The starting design is a 124-residue nanobody directed at a DUF2188 domain-containing protein from Streptomycetaceae.

Target sequence: MATQNYYAAVHVRTASGDLATIYHDTSGPVGMPASQVRAAAEKAALRQIPDGTIEGSRVSTDGKHH

Starting binder sequence: EVQLLESGGGEVQPGGSLRLSCAASGFTFSDYYMSWYRQAPGKQREWVSIILRSGTTNYAESVKGRFTISRDNAKNTLYLQMSSLRAEDTAVYYCARIDQGKGDYGTDPPGPYWGQGTLVTVKP

Here is the predicted structure of the unmutated complex.
Amino acid sequence: MATQNYYAAVHVRTASGDLATIYHDTSGPVGMPASQVRAAAEKAALRQIPDGTIEGSRVSTDGKHH
Amino acid sequence: EVQLLESGGGEVQPGGSLRLSCAASGFTFSDYYMSWYRQAPGKQREWVSIILRSGTTNYAESVKGRFTISRDNAKNTLYLQMSSLRAEDTAVYYCARIDQGKGDYGTDPPGPYWGQGTLVTVKP
């Protein structure tokens, strides 16, 4: 099965009130649903900032973030 | 004109140690969360560690207990102390500034700022 790179930017509200943008690169089959890429990226962002709250995220295949 | 300049990479034997440095300029260093990522040949860039403005740190599971991130705000420098190095740690290591927005989704930060990278080679 062909694979593709996926890029995500996750907006995490930290306990201090900052809104941090956490980037996550991943690889998966061509045609992965955006919701699946987003969910994986959000989980990865919370590993970096465990007490944070997800306030949004974006995904792309070209590394651009809306 | 944000600049991040990594240094301290080199060749090392398995089990060895290196300390990476990242000299930051063009922004107020103490205001930002900072992070290390790495990219091995043919692989995607992966997260290694983060340090928040408060000094709170976190690590990828693969490096926990072996790597220590730290910062010196007076010197505008981020560090990564690496010990118990393994062949799978061979990669280009990148210093990253984590952009922190205003809480408004209508305005994205300019994206992550990455340094040029410093190569760490752990000999087999």

Residues are numbered sequentially along each chain, not by an antibody scheme. All structures and binding effects described here come from computation rather than measurement.

The binder's CDR3 loop lies along a target strand, with Asp99 and Gly101 forming backbone hydrogen bonds to target Thr21 and Leu19. Binder Tyr33 and Arg53 meet target Asp18, while binder Trp47, Ile50 and Asn58 gather around target Gln48 at the end of a helix. Binder Asp108 forms a salt bridge with target Arg58.

## Design 1

Does changing Asp99 to Thr make a better binder than the starting design?

Prediction: Yes, a far better one, and Thr99 is carried forward.

The backbone hydrogen bond to target Thr21 stays, and binder Tyr105 gains contact with target Leu19, though some contacts elsewhere disappear. These shifts do not readily explain so large a gain; the site may prefer an uncharged side chain.

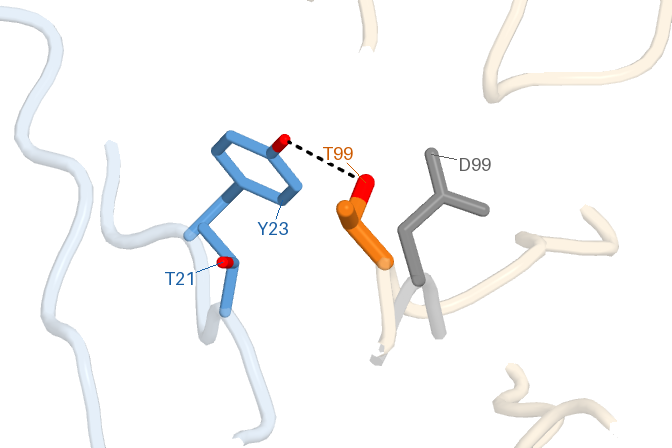
Asp99 to Thr beside target Thr21 and Tyr23, with the old side chain gray, the new one orange and target residues blue. Here and below, any dashes link polar atoms that lie close in one sampled model; only those that persist from model to model count as bonds in the text.

## Design 2

Should the combination of Tyr33 to Arg and Asn58 to Ser be avoided?

Prediction: Yes, modelled binding drops sharply.

Tyr33 had hydrogen-bonded to target Thr14 and Asp18, and Asn58 to the backbone of target Arg47 and Gln48. The variant cannot be placed reliably on the target, so its new contacts are unknown.

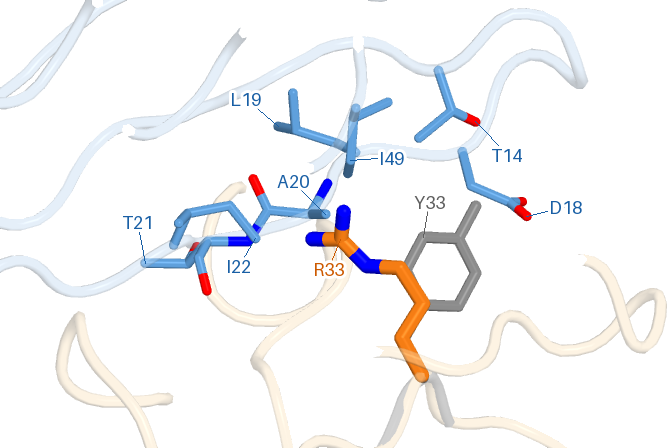
Tyr33 to Arg, laid onto the earlier design's pose, near target Thr14, Asp18 and Ala20.

## Design 3

Do Ile50 to Ser, Asn58 to Trp and Pro110 to His together raise, lower or preserve binding?

Prediction: They lower computed binding greatly.

Again no dependable pose emerges. Pro110 had no lasting target contact, so likelier causes are losing Ile50's nonpolar contact with target Ile49 or putting a bulky ring where Asn58 met the target backbone.

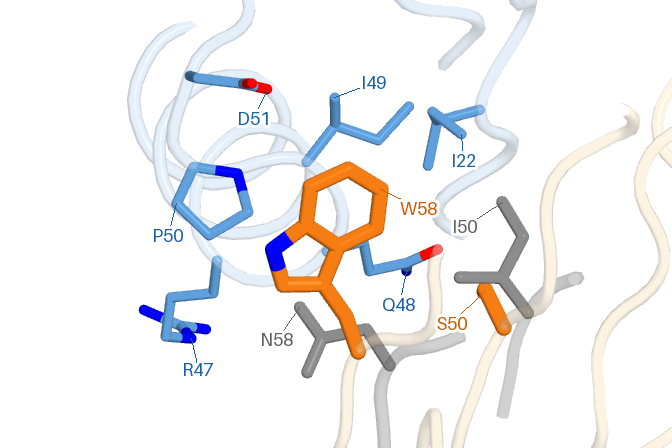
Asn58 to Trp and Ile50 to Ser near target Arg47, Gln48 and Ile49.

## Design 4

In which direction do Tyr33 to Trp, Ile50 to Ala and Tyr105 to Thr push binding?

Prediction: Steeply downward.

Tyr33 had rested against target Thr14, Asp18 and Ala20, Ile50 against target Ile49, and Tyr105 against target His11, Leu19 and Arg58. With all these surfaces altered and the variant's placement uncertain, no single substitution can be blamed.

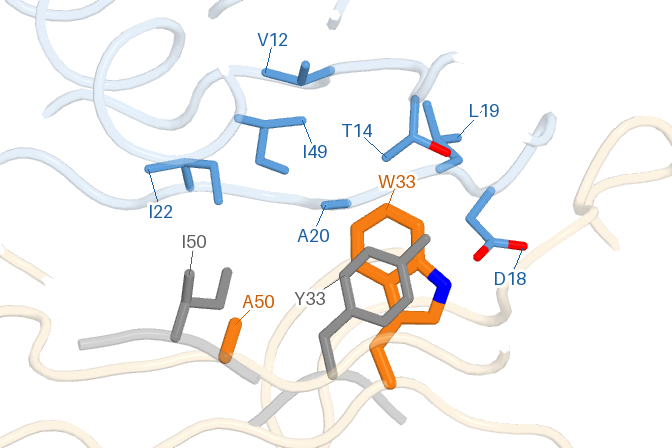
Tyr33 to Trp and Ile50 to Ala near target Thr14, Asp18 and Ile49.

## Design 5

Does Gly101 to Thr improve on the best design so far?

Prediction: No, they are about on par, and Gly101 stays.

Glycine's backbone hydrogen bond to target Leu19 disappears, and threonine makes no consistent contact. That bond appears dispensable in this setting.

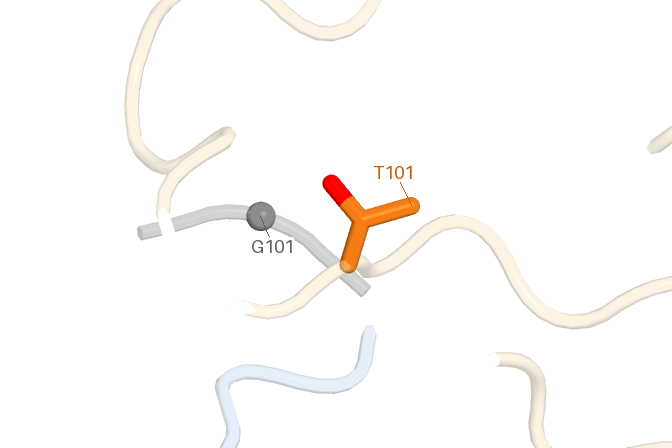
Gly101 to Thr, with the old binder laid onto the new pose and no target residue close enough to draw.

## Design 6

Should Thr99 to Pro, Gln100 to Val and Gly101 to Thr be avoided as a set?

Prediction: No, they boost modelled binding, and all three are carried forward.

Pro99 keeps the backbone bond to target Thr21, which proline can accept through its carbonyl, and adds packing against target Thr21 and Tyr23. Val100 touches target Ala20 as well as Asp18, and Thr101 here retains the backbone bond to target Leu19. A closer nonpolar fit along the strand may explain the joint gain.

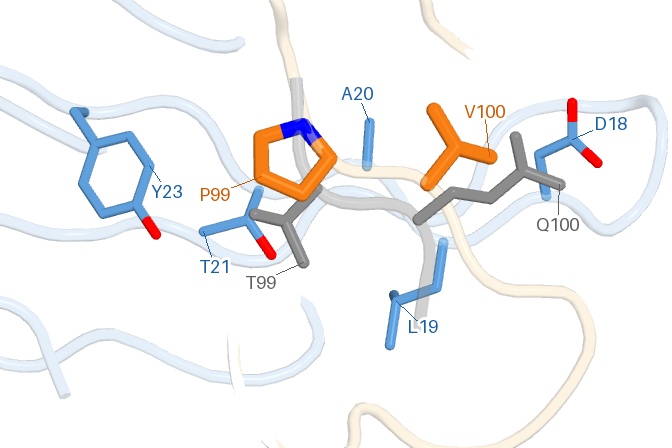
Thr99 to Pro and Gln100 to Val along target Asp18, Ala20, Thr21 and Tyr23.

## Design 7

Is binding raised, lowered or preserved by Val100 to Tyr, Gly103 to Trp and Asp108 to Gln?

Prediction: It is lowered by a wide margin.

Tyr100 keeps valine's contacts, but Trp103 loses glycine's backbone hydrogen bond to target Arg13. Neutral Gln108 gives up the salt bridge to target Arg58 and the hydrogen bond to target Tyr23. These polar losses are plausible causes.

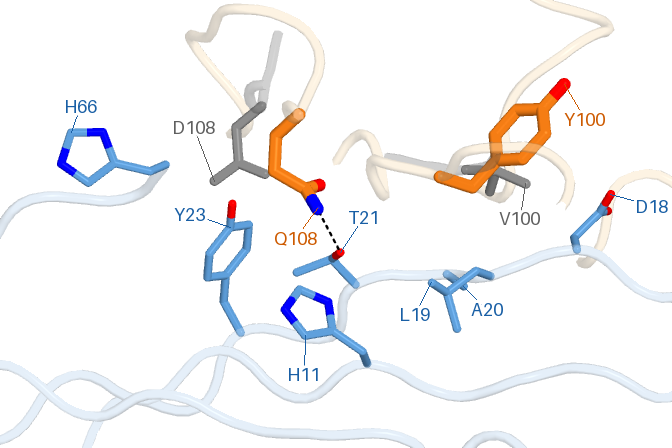
Asp108 to Gln and Val100 to Tyr near target Asp18, Ala20 and Tyr23.

## Design 8

Which way do Ile98 to Lys and Pro99 to Ser move binding?

Prediction: Downward.

Lys98 still lies against target Ile22, but brings a charge to a nonpolar neighbor. Ser99 keeps the backbone bond without proline's packing on target Thr21 and Tyr23. Either substitution could contribute.

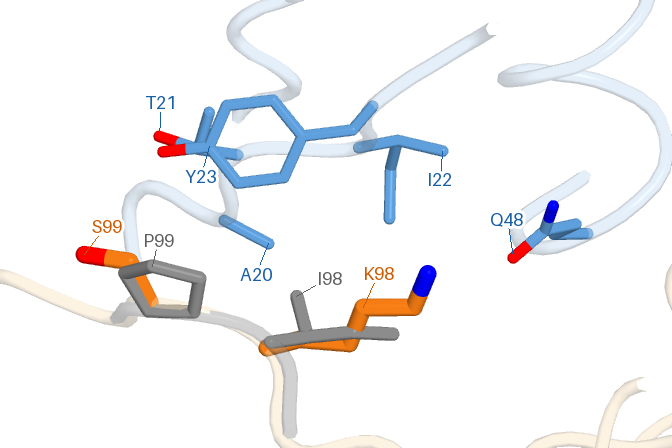
Pro99 to Ser and Ile98 to Lys beside target Thr21, Ile22 and Tyr23.

## Design 9

Is the Pro99 to Ile version a better binder than the best design so far?

Prediction: No, they are roughly level, so Pro99 stays.

Isoleucine also keeps the backbone bond to target Thr21 while losing proline's packing. That packing therefore seems optional, and its loss alone probably does not explain design 8.

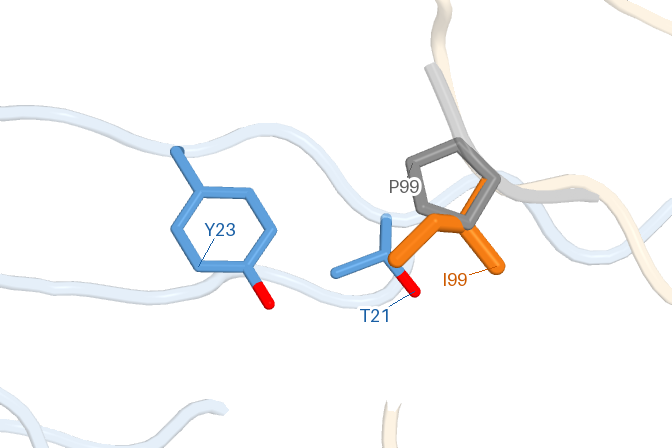
Pro99 to Ile beside target Thr21 and Tyr23.

## Design 10

Should Lys102 to Arg with Gly106 to Phe be avoided?

Prediction: No, expected binding improves, and both are carried forward.

Phe106 places a ring against target His11, where glycine had no stable contact. Arg102 only grazes target Arg13 and Gly17, losing lysine's backbone bond to the former, while binder Thr101 gains packing on target Leu19. The aromatic contact is an appealing explanation, though it is not tested alone.

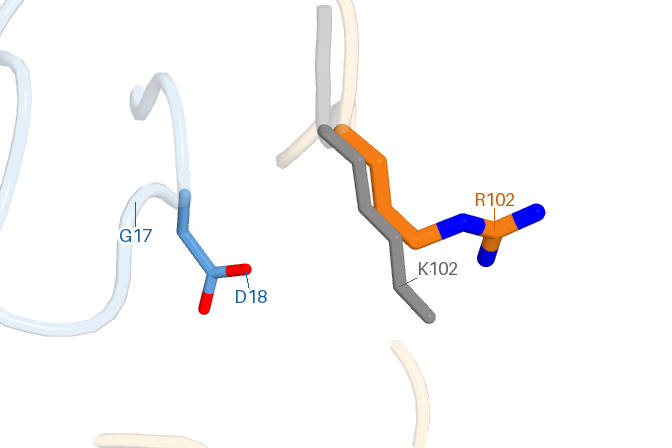
Lys102 to Arg near target Gly17 and Asp18.

## Design 11

Do Arg102 to Glu, Asp108 to Leu and Tyr113 to Phe strengthen, weaken or preserve binding?

Prediction: They weaken modelled binding.

Glu102 brings a negative charge near target Asp18, and Leu108 touches target Thr21 but cannot pair with target Arg58. Binder positions 108 and 113 both lose hydrogen bonds to target Tyr23. Poorer charge matching may underlie the decline.

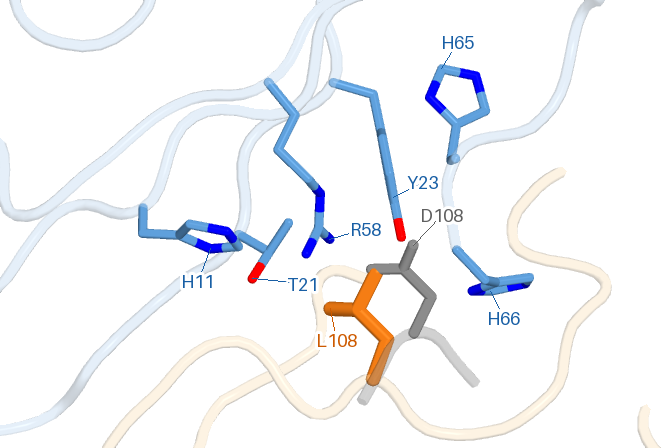
Asp108 to Leu among target Thr21, Tyr23 and Arg58.

## Design 12

In which direction do Arg53 to Val, Ile98 to His and Arg102 to Gln push binding?

Prediction: Far downward.

Val53 scarcely reaches target Asp18, arginine's former salt-bridge partner. His98 adds a hydrogen bond to the backbone of target Thr21, and Gln102 adds one to target Asp18. These apparently fail to offset the lost charge pair, although His98 could carry its own cost.

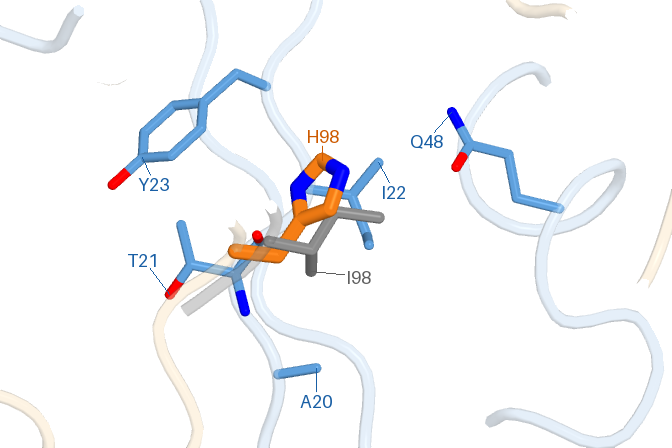
Ile98 to His beside target Thr21 and Ile22.

## Design 13

Does Ile50 to Thr give a better binder than the best design so far?

Prediction: No, a poorer one.

Threonine trades packing against target Gln48 and Ile49 for a hydrogen bond to that glutamine. As the only substitution, it suggests that nonpolar bulk serves this spot better than an added polar bond.

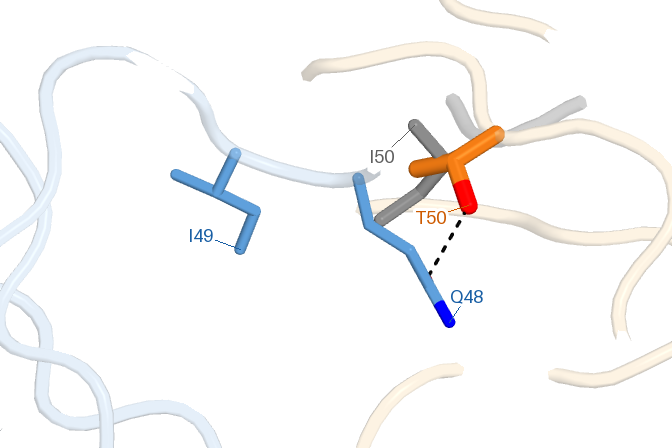
Ile50 to Thr beside target Gln48 and Ile49.

## Design 14

Is it best to avoid combining Tyr33 to Phe, Arg53 to Tyr and Pro99 to Leu?

Prediction: Yes, computed binding falls heavily.

Lacking a hydroxyl, Phe33 loses the hydrogen bonds to target Thr14 and Asp18. Tyr53 replaces the salt bridge to that aspartate with a hydrogen bond and packing. Leu99 keeps only the backbone bond, like the tolerated isoleucine, so suspicion falls mainly on the changes around target Asp18.

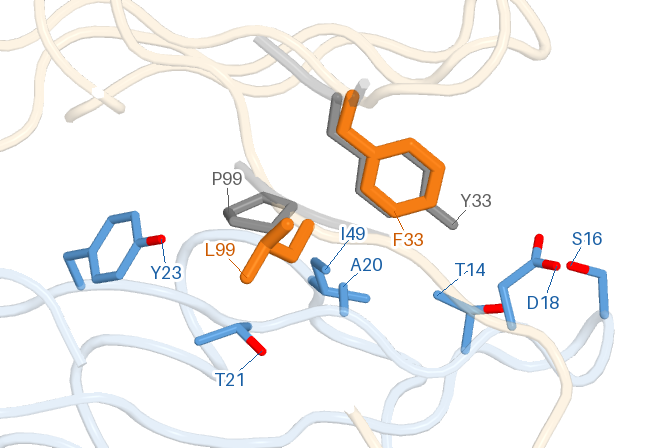
Tyr33 to Phe and Pro99 to Leu near target Thr14, Asp18 and Thr21.

## Design 15

Does Tyr113 to Phe alone raise, lower or preserve binding?

Prediction: It roughly preserves it, and Tyr113 stays.

The ring still rests on target Tyr23 without the hydrogen bond. The hydroxyl seems expendable, which points to the other substitutions as the trouble in design 11.

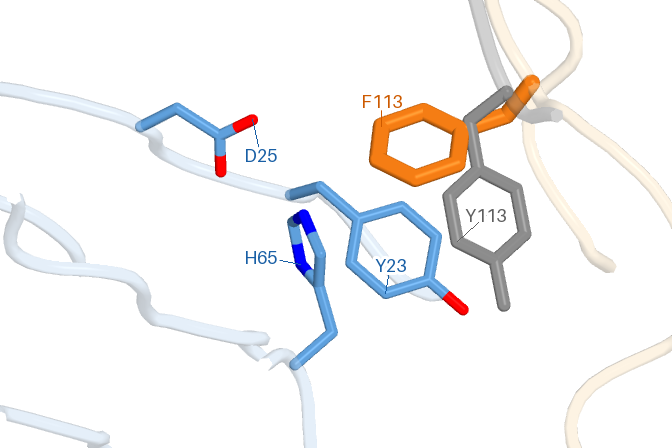
Tyr113 to Phe near target Tyr23, Asp25 and His65.

## Design 16

Which way do Ile50 to Leu, Asp104 to Tyr and Asp108 to Glu shift binding?

Prediction: Downward.

Leu50 keeps isoleucine's contacts, but Tyr104 loses a salt bridge to target Arg13. The longer Glu108 still pairs with target Arg58, yet no longer contacts target Tyr23. Keeping that charge pair is apparently not enough to protect this combination.

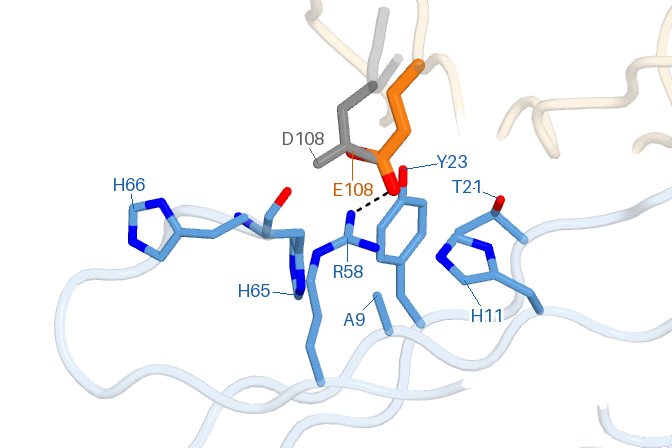
Asp108 to Glu near target Tyr23 and Arg58.

## Design 17

Does the Arg102 to Gln version outperform the best design so far?

Prediction: No, they are about equal, and Arg102 stays.

Glutamine exchanges glancing contacts with target Arg13 and Gly17 for a hydrogen bond to target Asp18. A positive charge seems unnecessary here, and this substitution is unlikely to explain design 12.

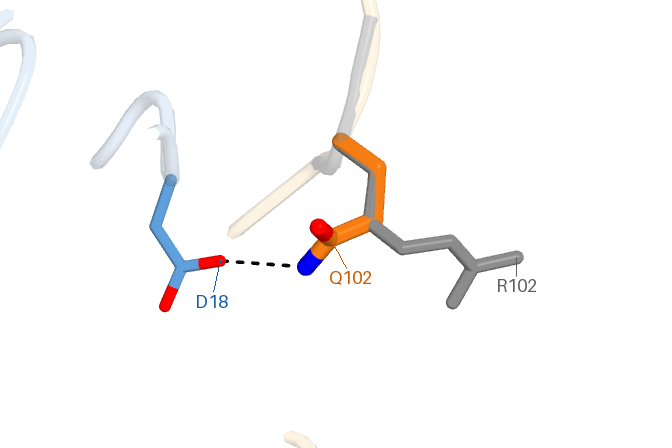
Arg102 to Gln beside target Asp18.

## What the predictions favor

The overall best is design 10, predicted to bind far better than the start, with moderate confidence in its modelled interface. Its net substitutions are Asp99 to Pro, Gln100 to Val, Gly101 to Thr, Lys102 to Arg and Gly106 to Phe.

Final binder sequence: EVQLLESGGGEVQPGGSLRLSCAASGFTFSDYYMSWYRQAPGKQREWVSIILRSGTTNYAESVKGRFTISRDNAKNTLYLQMSSLRAEDTAVYYCARIPVTRGDYFTDPPGPYWGQGTLVTVKP

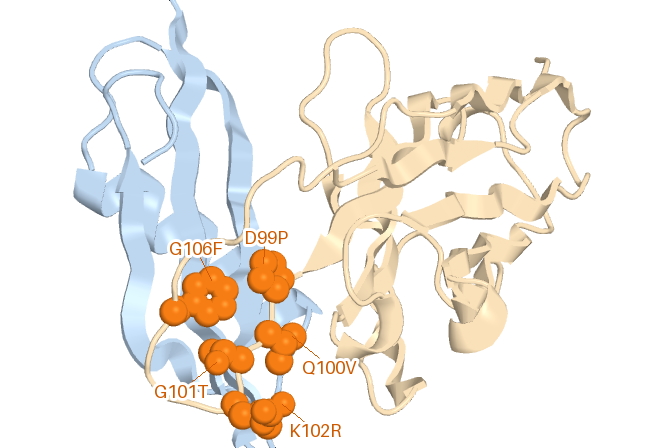
The whole final complex, with the target pale blue, the binder pale orange and side chains that differ from the start as orange spheres.

The predictions favor a CDR3 that pairs its backbone with target Leu19 and Thr21 and carries uncharged side chains there: proline or isoleucine at binder position 99, alongside Val100 and Thr101. They also favor nonpolar bulk at binder position 50, against target Gln48 and Ile49.

Evidence from grouped substitutions is less direct. It supports binder Tyr33 and Arg53 at target Asp18, binder Asn58 at the helix end, binder Ile98 on target Ile22 and binder Phe106 on target His11. It also supports aspartates at binder positions 104 and 108, facing target Arg13 and Arg58.

The binder tolerates glutamine at 102 and phenylalanine at 113. The predictions argue against aspartate at 99, a small polar residue at 50, and combinations that break the salt bridges, strip Tyr33 of its hydrogen bonds or put negative charge beside target Asp18.